# A nanobody against a Polaribacter DUF4174 protein

The target is a DUF4174 domain-containing protein from Polaribacter.

Target sequence: MVFIGQNIEKHQWKHRVLLIFTDDKNADDFKDQIKVLSKEKEGLVERKLGVYQFTKNDFRVDFNEVWTSSNSLHRKYVNINDSFKVLLLGLDGGVKLEQNKVLSLEKLFTIIDGMPMRRSELKRKN

Starting nanobody, numbered sequentially along its chain: EVQLVESGGGLVQPGGSLRLSCAASGFDLDFALYSWVRQAPGKGLEWVATIWFGGSLKDYVDSVQGRFTISRDNAKKSLYLQMNSLRAEDTAVYYCARRSLLSLLRGKGFDKRGQGTLVTVSS

Structure prediction before any mutation:
């Protein structure tokens, strides 16, 4: 039995994920992105959105001040020539958005709120 | 060479507990998702649980929610599945599997798995 190359959890995630890549923690686009997301932290939580932020050397989760170092990160995205990138992953693990500019809350929430599983969540809440 | 090796399977009575371990060699755990996947005799693969980078984001299939706990220890390069309140339906070969950040970004599935460890829940 072989399952290498298969994504069998694709329909069973309970969380959506936003990945943010930057070359520099002090870059304006990165700081702007964090500022945008920080305005509506409750809205991110309600939509089950985890936020992961990556540099070439470290990462952090959500809005924690502490960054975790990792040497393996350099090898994983050295071929990405963009200084800033944002990706949104849905509950099926698929990429729903990829862009090199700051993602507005309006666009982020519009995309998430249009997802089938999000519509089911909203029906349960009324 | 990158390897994942499961251990901790065995025979246990219903209501019992087991802790599965998955040891990683030849790589850093930091930038990959790790999952437990199981296959009951004569059945297809069933995803059980996933733990993300950093360890704070965890997801479980509904049938094990509240009974199983996935965890990781990056210093020991190990992944764990604590299985409590075991039922006959939990009988399966359990595999640990990795999906690197690059595989995730490219829309690809698991890029490594172990050989599996058998869990049998029977009276």
């Amino acid at each position: 039995m072989v399952f290498i190359g298969q994504n069998i959890e694709k329909h069973q995630w309970k969380h959506r994920v936003l990945l943010i890549f930057t070359d520099d923690k002090n870059a304006d686009d990165f700081k702007d992105q964090i500022k945008v997301l920080s305005k509506e932290k409750e809205g991110l939580v309600e939509r089950k959105l985890g936020v992961y932020q990556f540099t070439k050397n470290d990462f952090r989760v959500d809005f924690n001040e502490v960054w975790t170092s990792s040497n393996s990160l350099h090898r994983k995205y050295v071929n990405i020539n963009d200084s800033f990138k944002v990706l949104l992953l849905g509950l099926d693990g698929g990429v729903k958005l990829e862009q090199n500019k700051v993602l507005s809350l309006e666009k982020l929430f519009t995309i998430i709120d249009g997802m089938p599983m999000r519509r089911s969540e909203l029906k349960r809440k009324n | 060479e990158v390897q994942l090796v499961e251990s901790g399977g065995g025979l246990v009575q219903p209501g019992g507990s087991l802790r599965l371990s998955c040891a990683a060699s030849g790589f850093d755990l930091d930038f990959a998702l790790y999952s437990w996947v199981r296959q009951a005799p004569g059945k297809g693969l069933e995803w059980v649980a996933t733990i993300w980078f950093g360890g704070s984001l965890k997801d479980y299939v509904d049938s094990v929610q509240g009974r199983f706990t996935i965890s990781r220890d990056n210093a020991k390069k190990s992944l764990y599945l604590q299985m409590n309140s075991l039922r006959a339906e939990d009988t399966a070969v359990y595999y640990c599997a990795r999906r690197s950040l690059l595989s995730l970004l490219r829309g690809k599935g698991f890029d490594k798995r172990g050989q599996g460890t058998l869990v049998t829940v029977s009276s």

All structures and binding outcomes described here are computed predictions, not measurements.

## CDR3 and the hydrophobic face

The first mutant of the binder carries L105I and F110Y, and is predicted to engage the target more strongly than the starting design does. I105 keeps leucine's contacts with target F21 and L87 and adds I80. Y110 still lies against target F3 and I8, trades E9 for M1, and moves its backbone pairing from G5 and Q6 to V2. It also hydrogen-bonds to target H11, suggesting that a ring with a polar tip suits this site. Either mutation could supply the gain, and both pass into the working design.

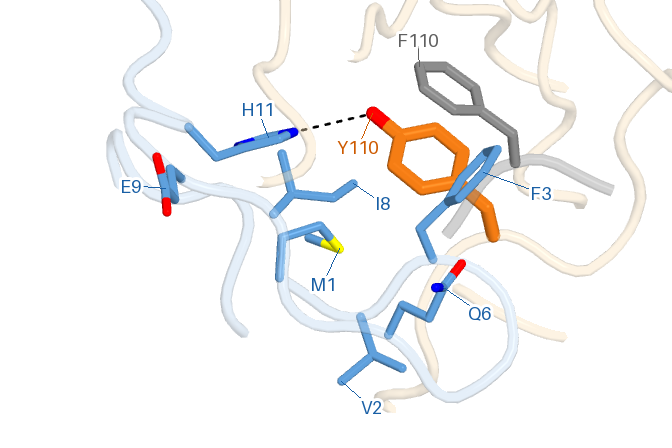
Binder F110Y, with the old side chain in gray, the new in orange, and target residues including F3, I8 and H11 in blue. Each close-up shows one of several predicted models, with close polar atoms joined by dashes; the discussion ignores those that don't recur across predictions.

With F53L and I105L, the binder is predicted to hold the target far less firmly, and it cannot be placed reliably. Binder F53 had rested among target Y52, F54 and F59, an aromatic patch that leucine may cover poorly. Since the starting design accommodates L105, the lost ring is the likelier cause. Neither mutation is kept.

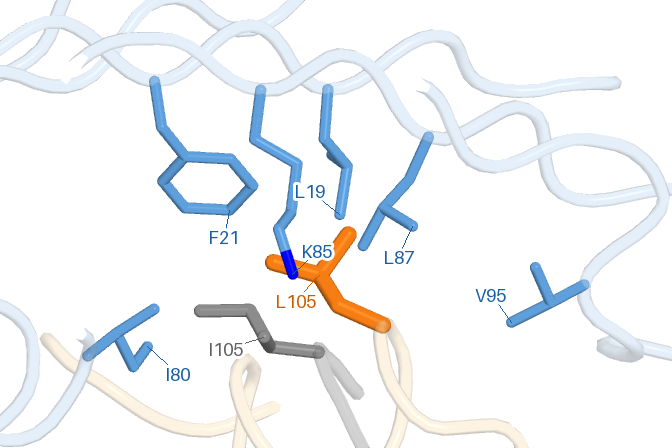
Binder I105L, laid onto the earlier pose, near target F21, I80 and L87.

For F31L and T50D, the computed binding verdict is roughly steady. Binder L31 keeps target F59 and L73 and exchanges S70 for F54, so an aliphatic side chain seems able to stand in for the ring. Binder D50 hydrogen-bonds to target H11 as well as W13, but packing on W13 disappears at binder positions 33, 47 and 50. Gains and losses may cancel, and the working design is unchanged.

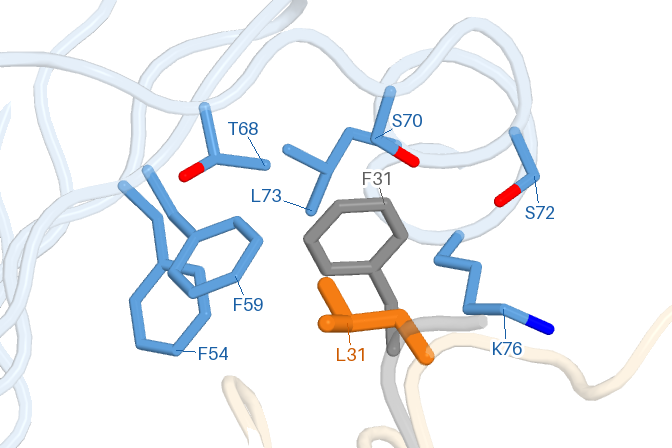
Binder F31L beside target F54, F59, S70 and L73.

The W52I, R99M, I105Y and D111F mutant is predicted to engage the target far less strongly than the working design, and is set aside. With no dependable pose, only the old contacts offer clues. Binder W52 had spanned target W13, V17, Y52 and L89, a wide area for isoleucine to cover. Methionine cannot reproduce the side-chain hydrogen bonding of binder R99, which reached the backbone of target G93, and tyrosine at 105 may crowd target F21 and L87.

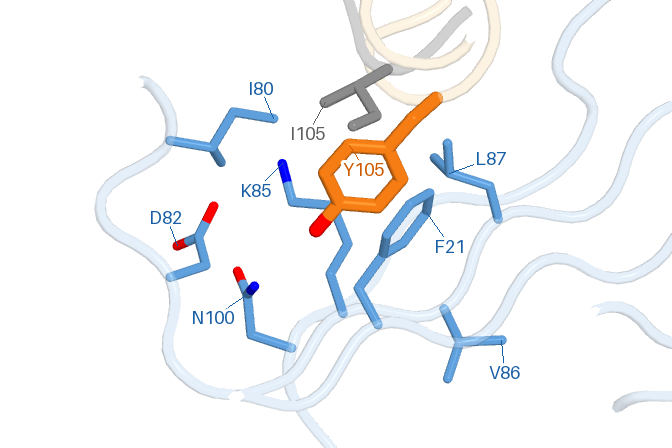
Binder I105Y, laid onto the earlier pose, near target F21, I80, K85 and L87.

## CDR2, the target's W13 loop and the surrounding contacts

With D30G, D59Y and L104I, the binder is expected to hold the target more firmly, and all three join the working design. Binder Y59 keeps the contacts with target W13 and K14, including the bond to the K14 backbone, but gives up H15. Binder positions 30 and 104 only graze the target before and after. The pose shifts, however: binder D28 gains hydrogen bonds to target S70 and the N71 backbone, and binder F31 reaches target L19. The benefit may come from this reseating more than from any one side chain.

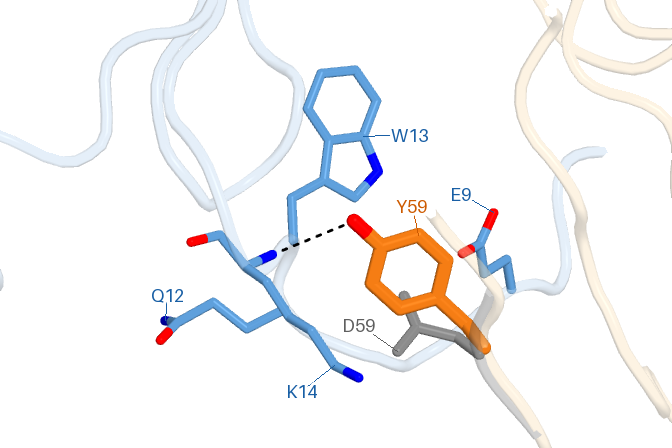
Binder D59Y, with the old binder laid onto the new pose, beside target Q12, W13 and K14.

The predicted verdict on Y59D, L102F and Y110F is much weaker binding, so none is retained. Binder position 59 keeps its partners, 102 moves from target N79 to Y77, and F110 preserves the backbone pairing with target G5 and Q6. Elsewhere, binder D28 loses its bond to target S70, while binder W47 and T50 lose target I8 and E9, respectively. These modest changes do not readily explain so large a drop.

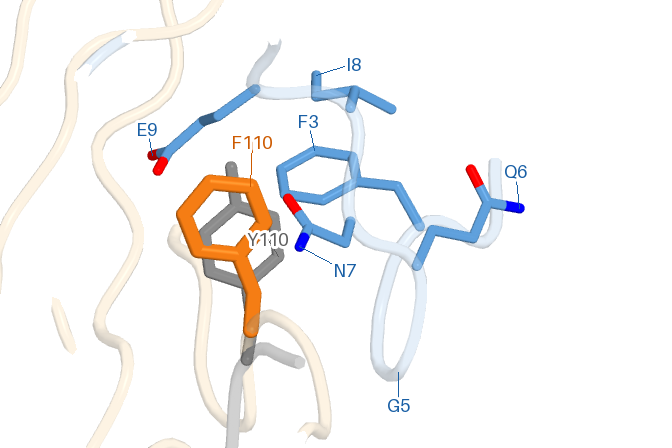
Binder Y110F beside target F3, G5, Q6 and I8.

The A32E and L102H mutant is modelled as engaging the target far less strongly than the working design, with no trustworthy pose, and is discarded. Binder A32 had no steady target contact, so glutamate may act indirectly by disturbing CDR1. Binder L102 had leaned on target N79. Both replacements tried there are rings and both accompany large losses, although neither is tested alone.

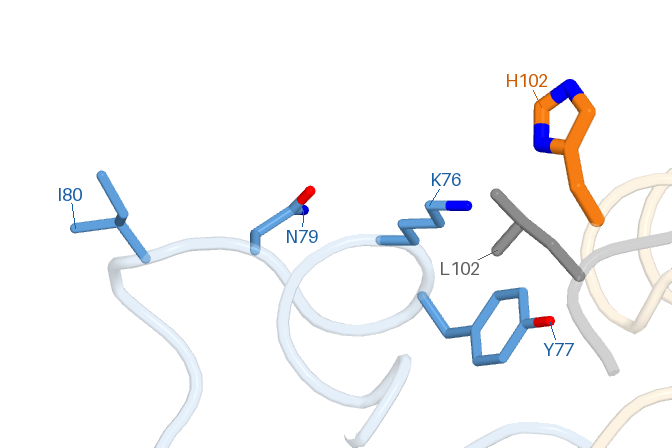
Binder L102H near target K76, Y77, N79 and I80.

With F31Y, Y59S, L101F and G109H, the predicted hold is far less firm and the pose is uncertain. Binder F31 and L101 had shared target F54, within a hydrophobic surface that includes L19 and F21. An added hydroxyl and a bulkier neighbor may fit poorly there. Serine at 59 also offers less surface to target W13, and histidine at 109 may restrict a flexible part of CDR3. The working design stands.

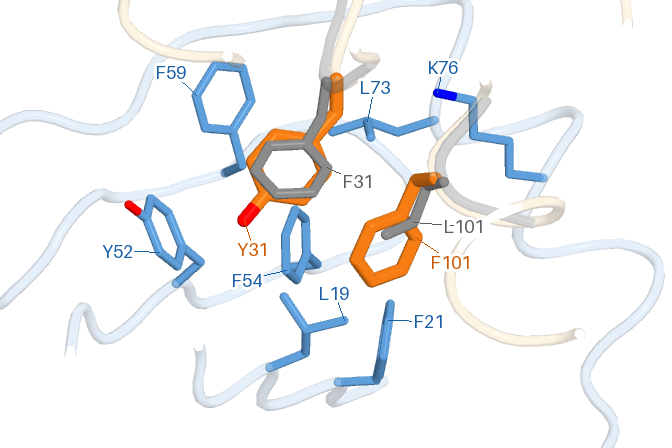
Binder F31Y and L101F, laid onto the earlier pose, near target L19, F21, Y52 and F54.

For T50H and R99S, computed binding worsens sharply, no reliable complex emerges, and both mutations are dropped. Binder T50 had touched target E9, and binder R99 had lain against target N7. Histidine may be too bulky for the first site, or serine too short for the second.

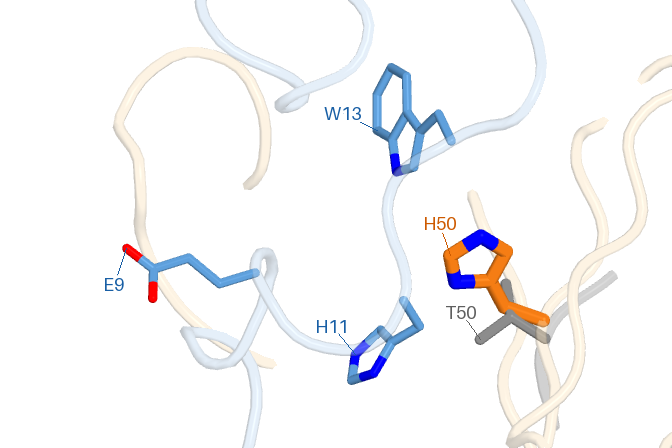
Binder T50H beside target E9, H11 and W13.

## CDR1 and the target's N-terminal segment

The F31A, L57T and D111N mutant is predicted to engage the target far less strongly than the working design, and is not kept. Where binder F31 covered target L19, Y52 and F54, alanine reaches only L73, and nearby binder D28 loses its bonds to target S70 and N71. Binder T57 still meets target H15, and position 111 remains peripheral. The contacts point toward a loosened CDR1, since a methyl group replaces little of a ring's surface.

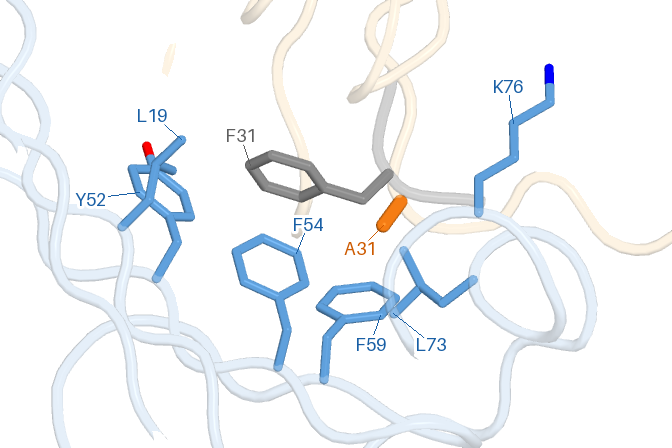
Binder F31A among target L19, Y52, F54 and L73.

With G26L, L57I and Y110T, the binder is expected to hold the target far less firmly, and the working design stays as it is. Binder position 26 makes no lasting contact, and I57 keeps target H15. Binder T110 retains target F3 and gains a backbone hydrogen bond with E9, but loses the packing on Q6 and I8 and the pairing with G5 and Q6. Threonine is plausibly too small to support this stretch of the target.

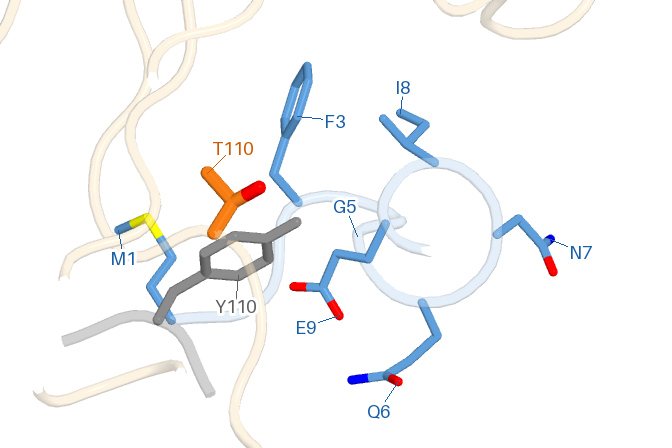
Binder Y110T beside target F3, Q6, I8 and E9.

The computed verdict on G26Q, G30N, T50E and I105V is much worse binding, with no credible pose, so all four are left behind. Glutamate at binder position 50 would sit near target E9, where like charges may repel. Valine shortens a side chain that had reached target L19, F21 and L87, and losing both glycines could constrain CDR1. These effects cannot be separated.

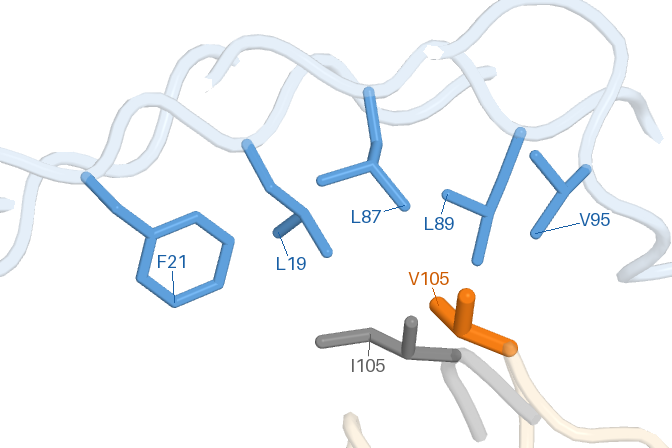
Binder I105V, laid onto the earlier pose, near target L19, F21 and L87.

The F31P, W52F, Y59D and I105L mutant is predicted to engage the target far more strongly than the working design, and replaces it. The pose shifts again. Binder P31 lies on target F59, S70 and L73, while binder D28 loses its hydrogen bonds to that region. Binder F52 meets target V17 as well as W13, and binder L105 lies on target F21, K85 and L87.

The restored binder D59 hydrogen-bonds to the backbone of target K14 and H15 and to the H15 side chain, and binder L33 and W47 close around target W13. Smaller rings at 31 and 52 may let this target loop settle more snugly. Y59D and I105L each appeared earlier in a losing mutant, so the combination probably matters.

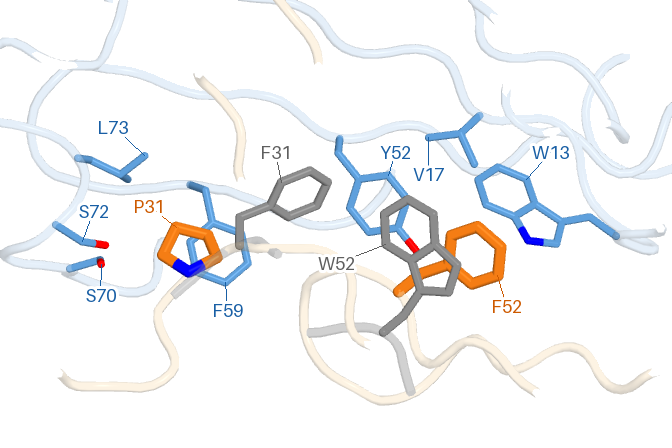
Binder F31P and W52F with target W13, V17, F59, S70 and L73.

## Hydrogen bonds at target H11 and H15

With D59E and Y110T, the binder is predicted to hold the target less firmly, and neither mutation is adopted. Binder E59 preserves aspartate's hydrogen bonds but no longer packs against target H15, and binder Y60 loses its backbone bond to target K14, perhaps because the longer acid alters the spacing. Binder T110 keeps target F3 and pairs with the G5 backbone, but gives up I8 and H11.

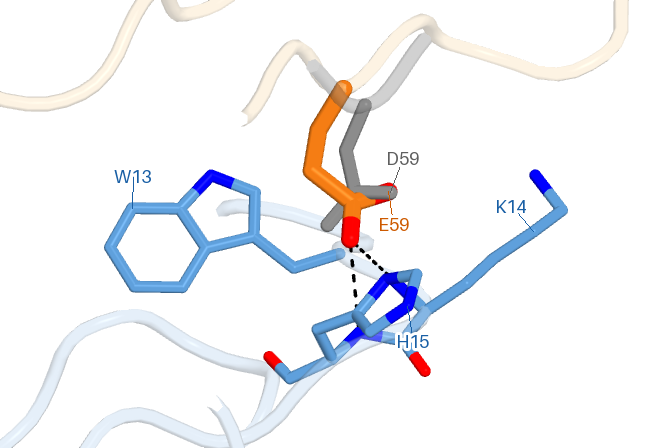
Binder D59E beside target W13, K14 and H15.

For P31N, F52W and Y110F, the computed verdict is far weaker binding, and the working design is retained. Binder N31 makes a backbone hydrogen bond with target S72 in place of proline's packing on F59, S70 and L73. Binder F110, lacking the hydroxyl, loses target H11. Binder W52 adds target Y52 and L89, so a wider reach at one position does not ensure a better design.

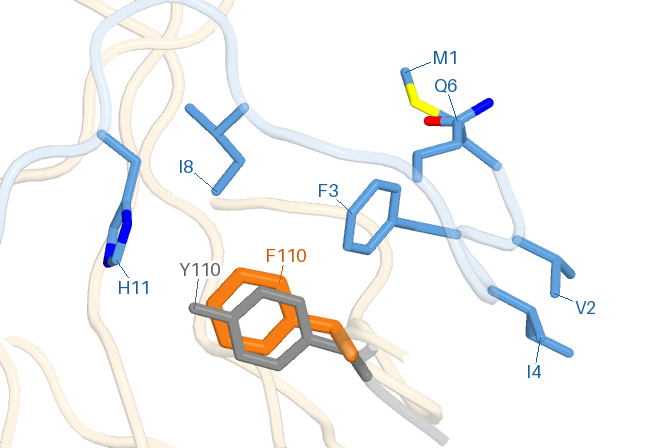
Binder Y110F beside target F3, I8 and H11.

## The interface as a whole

The best design comes from the F31P, W52F, Y59D and I105L mutant. It has a confidently modelled interface and is predicted to bind far better than the starting nanobody. Its net mutations are D30G, F31P, W52F, L104I and F110Y, since positions 59 and 105 have returned to their original residues.

Final sequence: EVQLVESGGGLVQPGGSLRLSCAASGFDLGPALYSWVRQAPGKGLEWVATIFFGGSLKDYVDSVQGRFTISRDNAKKSLYLQMNSLRAEDTAVYYCARRSLLSILRGKGYDKRGQGTLVTVSS

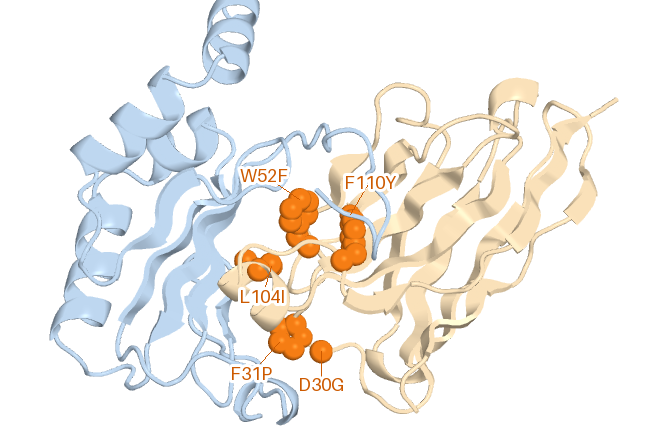
The final complex, with the target in pale blue, the binder in pale orange and side chains that differ from the start as orange spheres.

Every mutant combines several mutations, so preferences at single positions are inferences. At the target's N-terminal segment, the predictions favor tyrosine at binder position 110, covering target F3 and I8 and bonding to H11. Binder framework residues V37, L45, Y95 and R113, none of them varied, also surround target F3.

At the target's W13 loop, they favor phenylalanine at binder position 52, a small polar residue at 50 and, in the final pose, aspartate at 59. Binder L33 and W47 flank target W13, and binder D62 forms a salt bridge with target K14.

On the hydrophobic face, they favor nonpolar binder side chains: F53, L101, leucine or isoleucine at 104 and 105, and proline at 31, where phenylalanine and leucine also serve in earlier designs. The binder changes to avoid, as far as these predictions show, are alanine or polar residues at 31, histidine or glutamate at 50, loss of the ring at 53, replacement of R99 or Y110, and rings at 101, 102 or 105.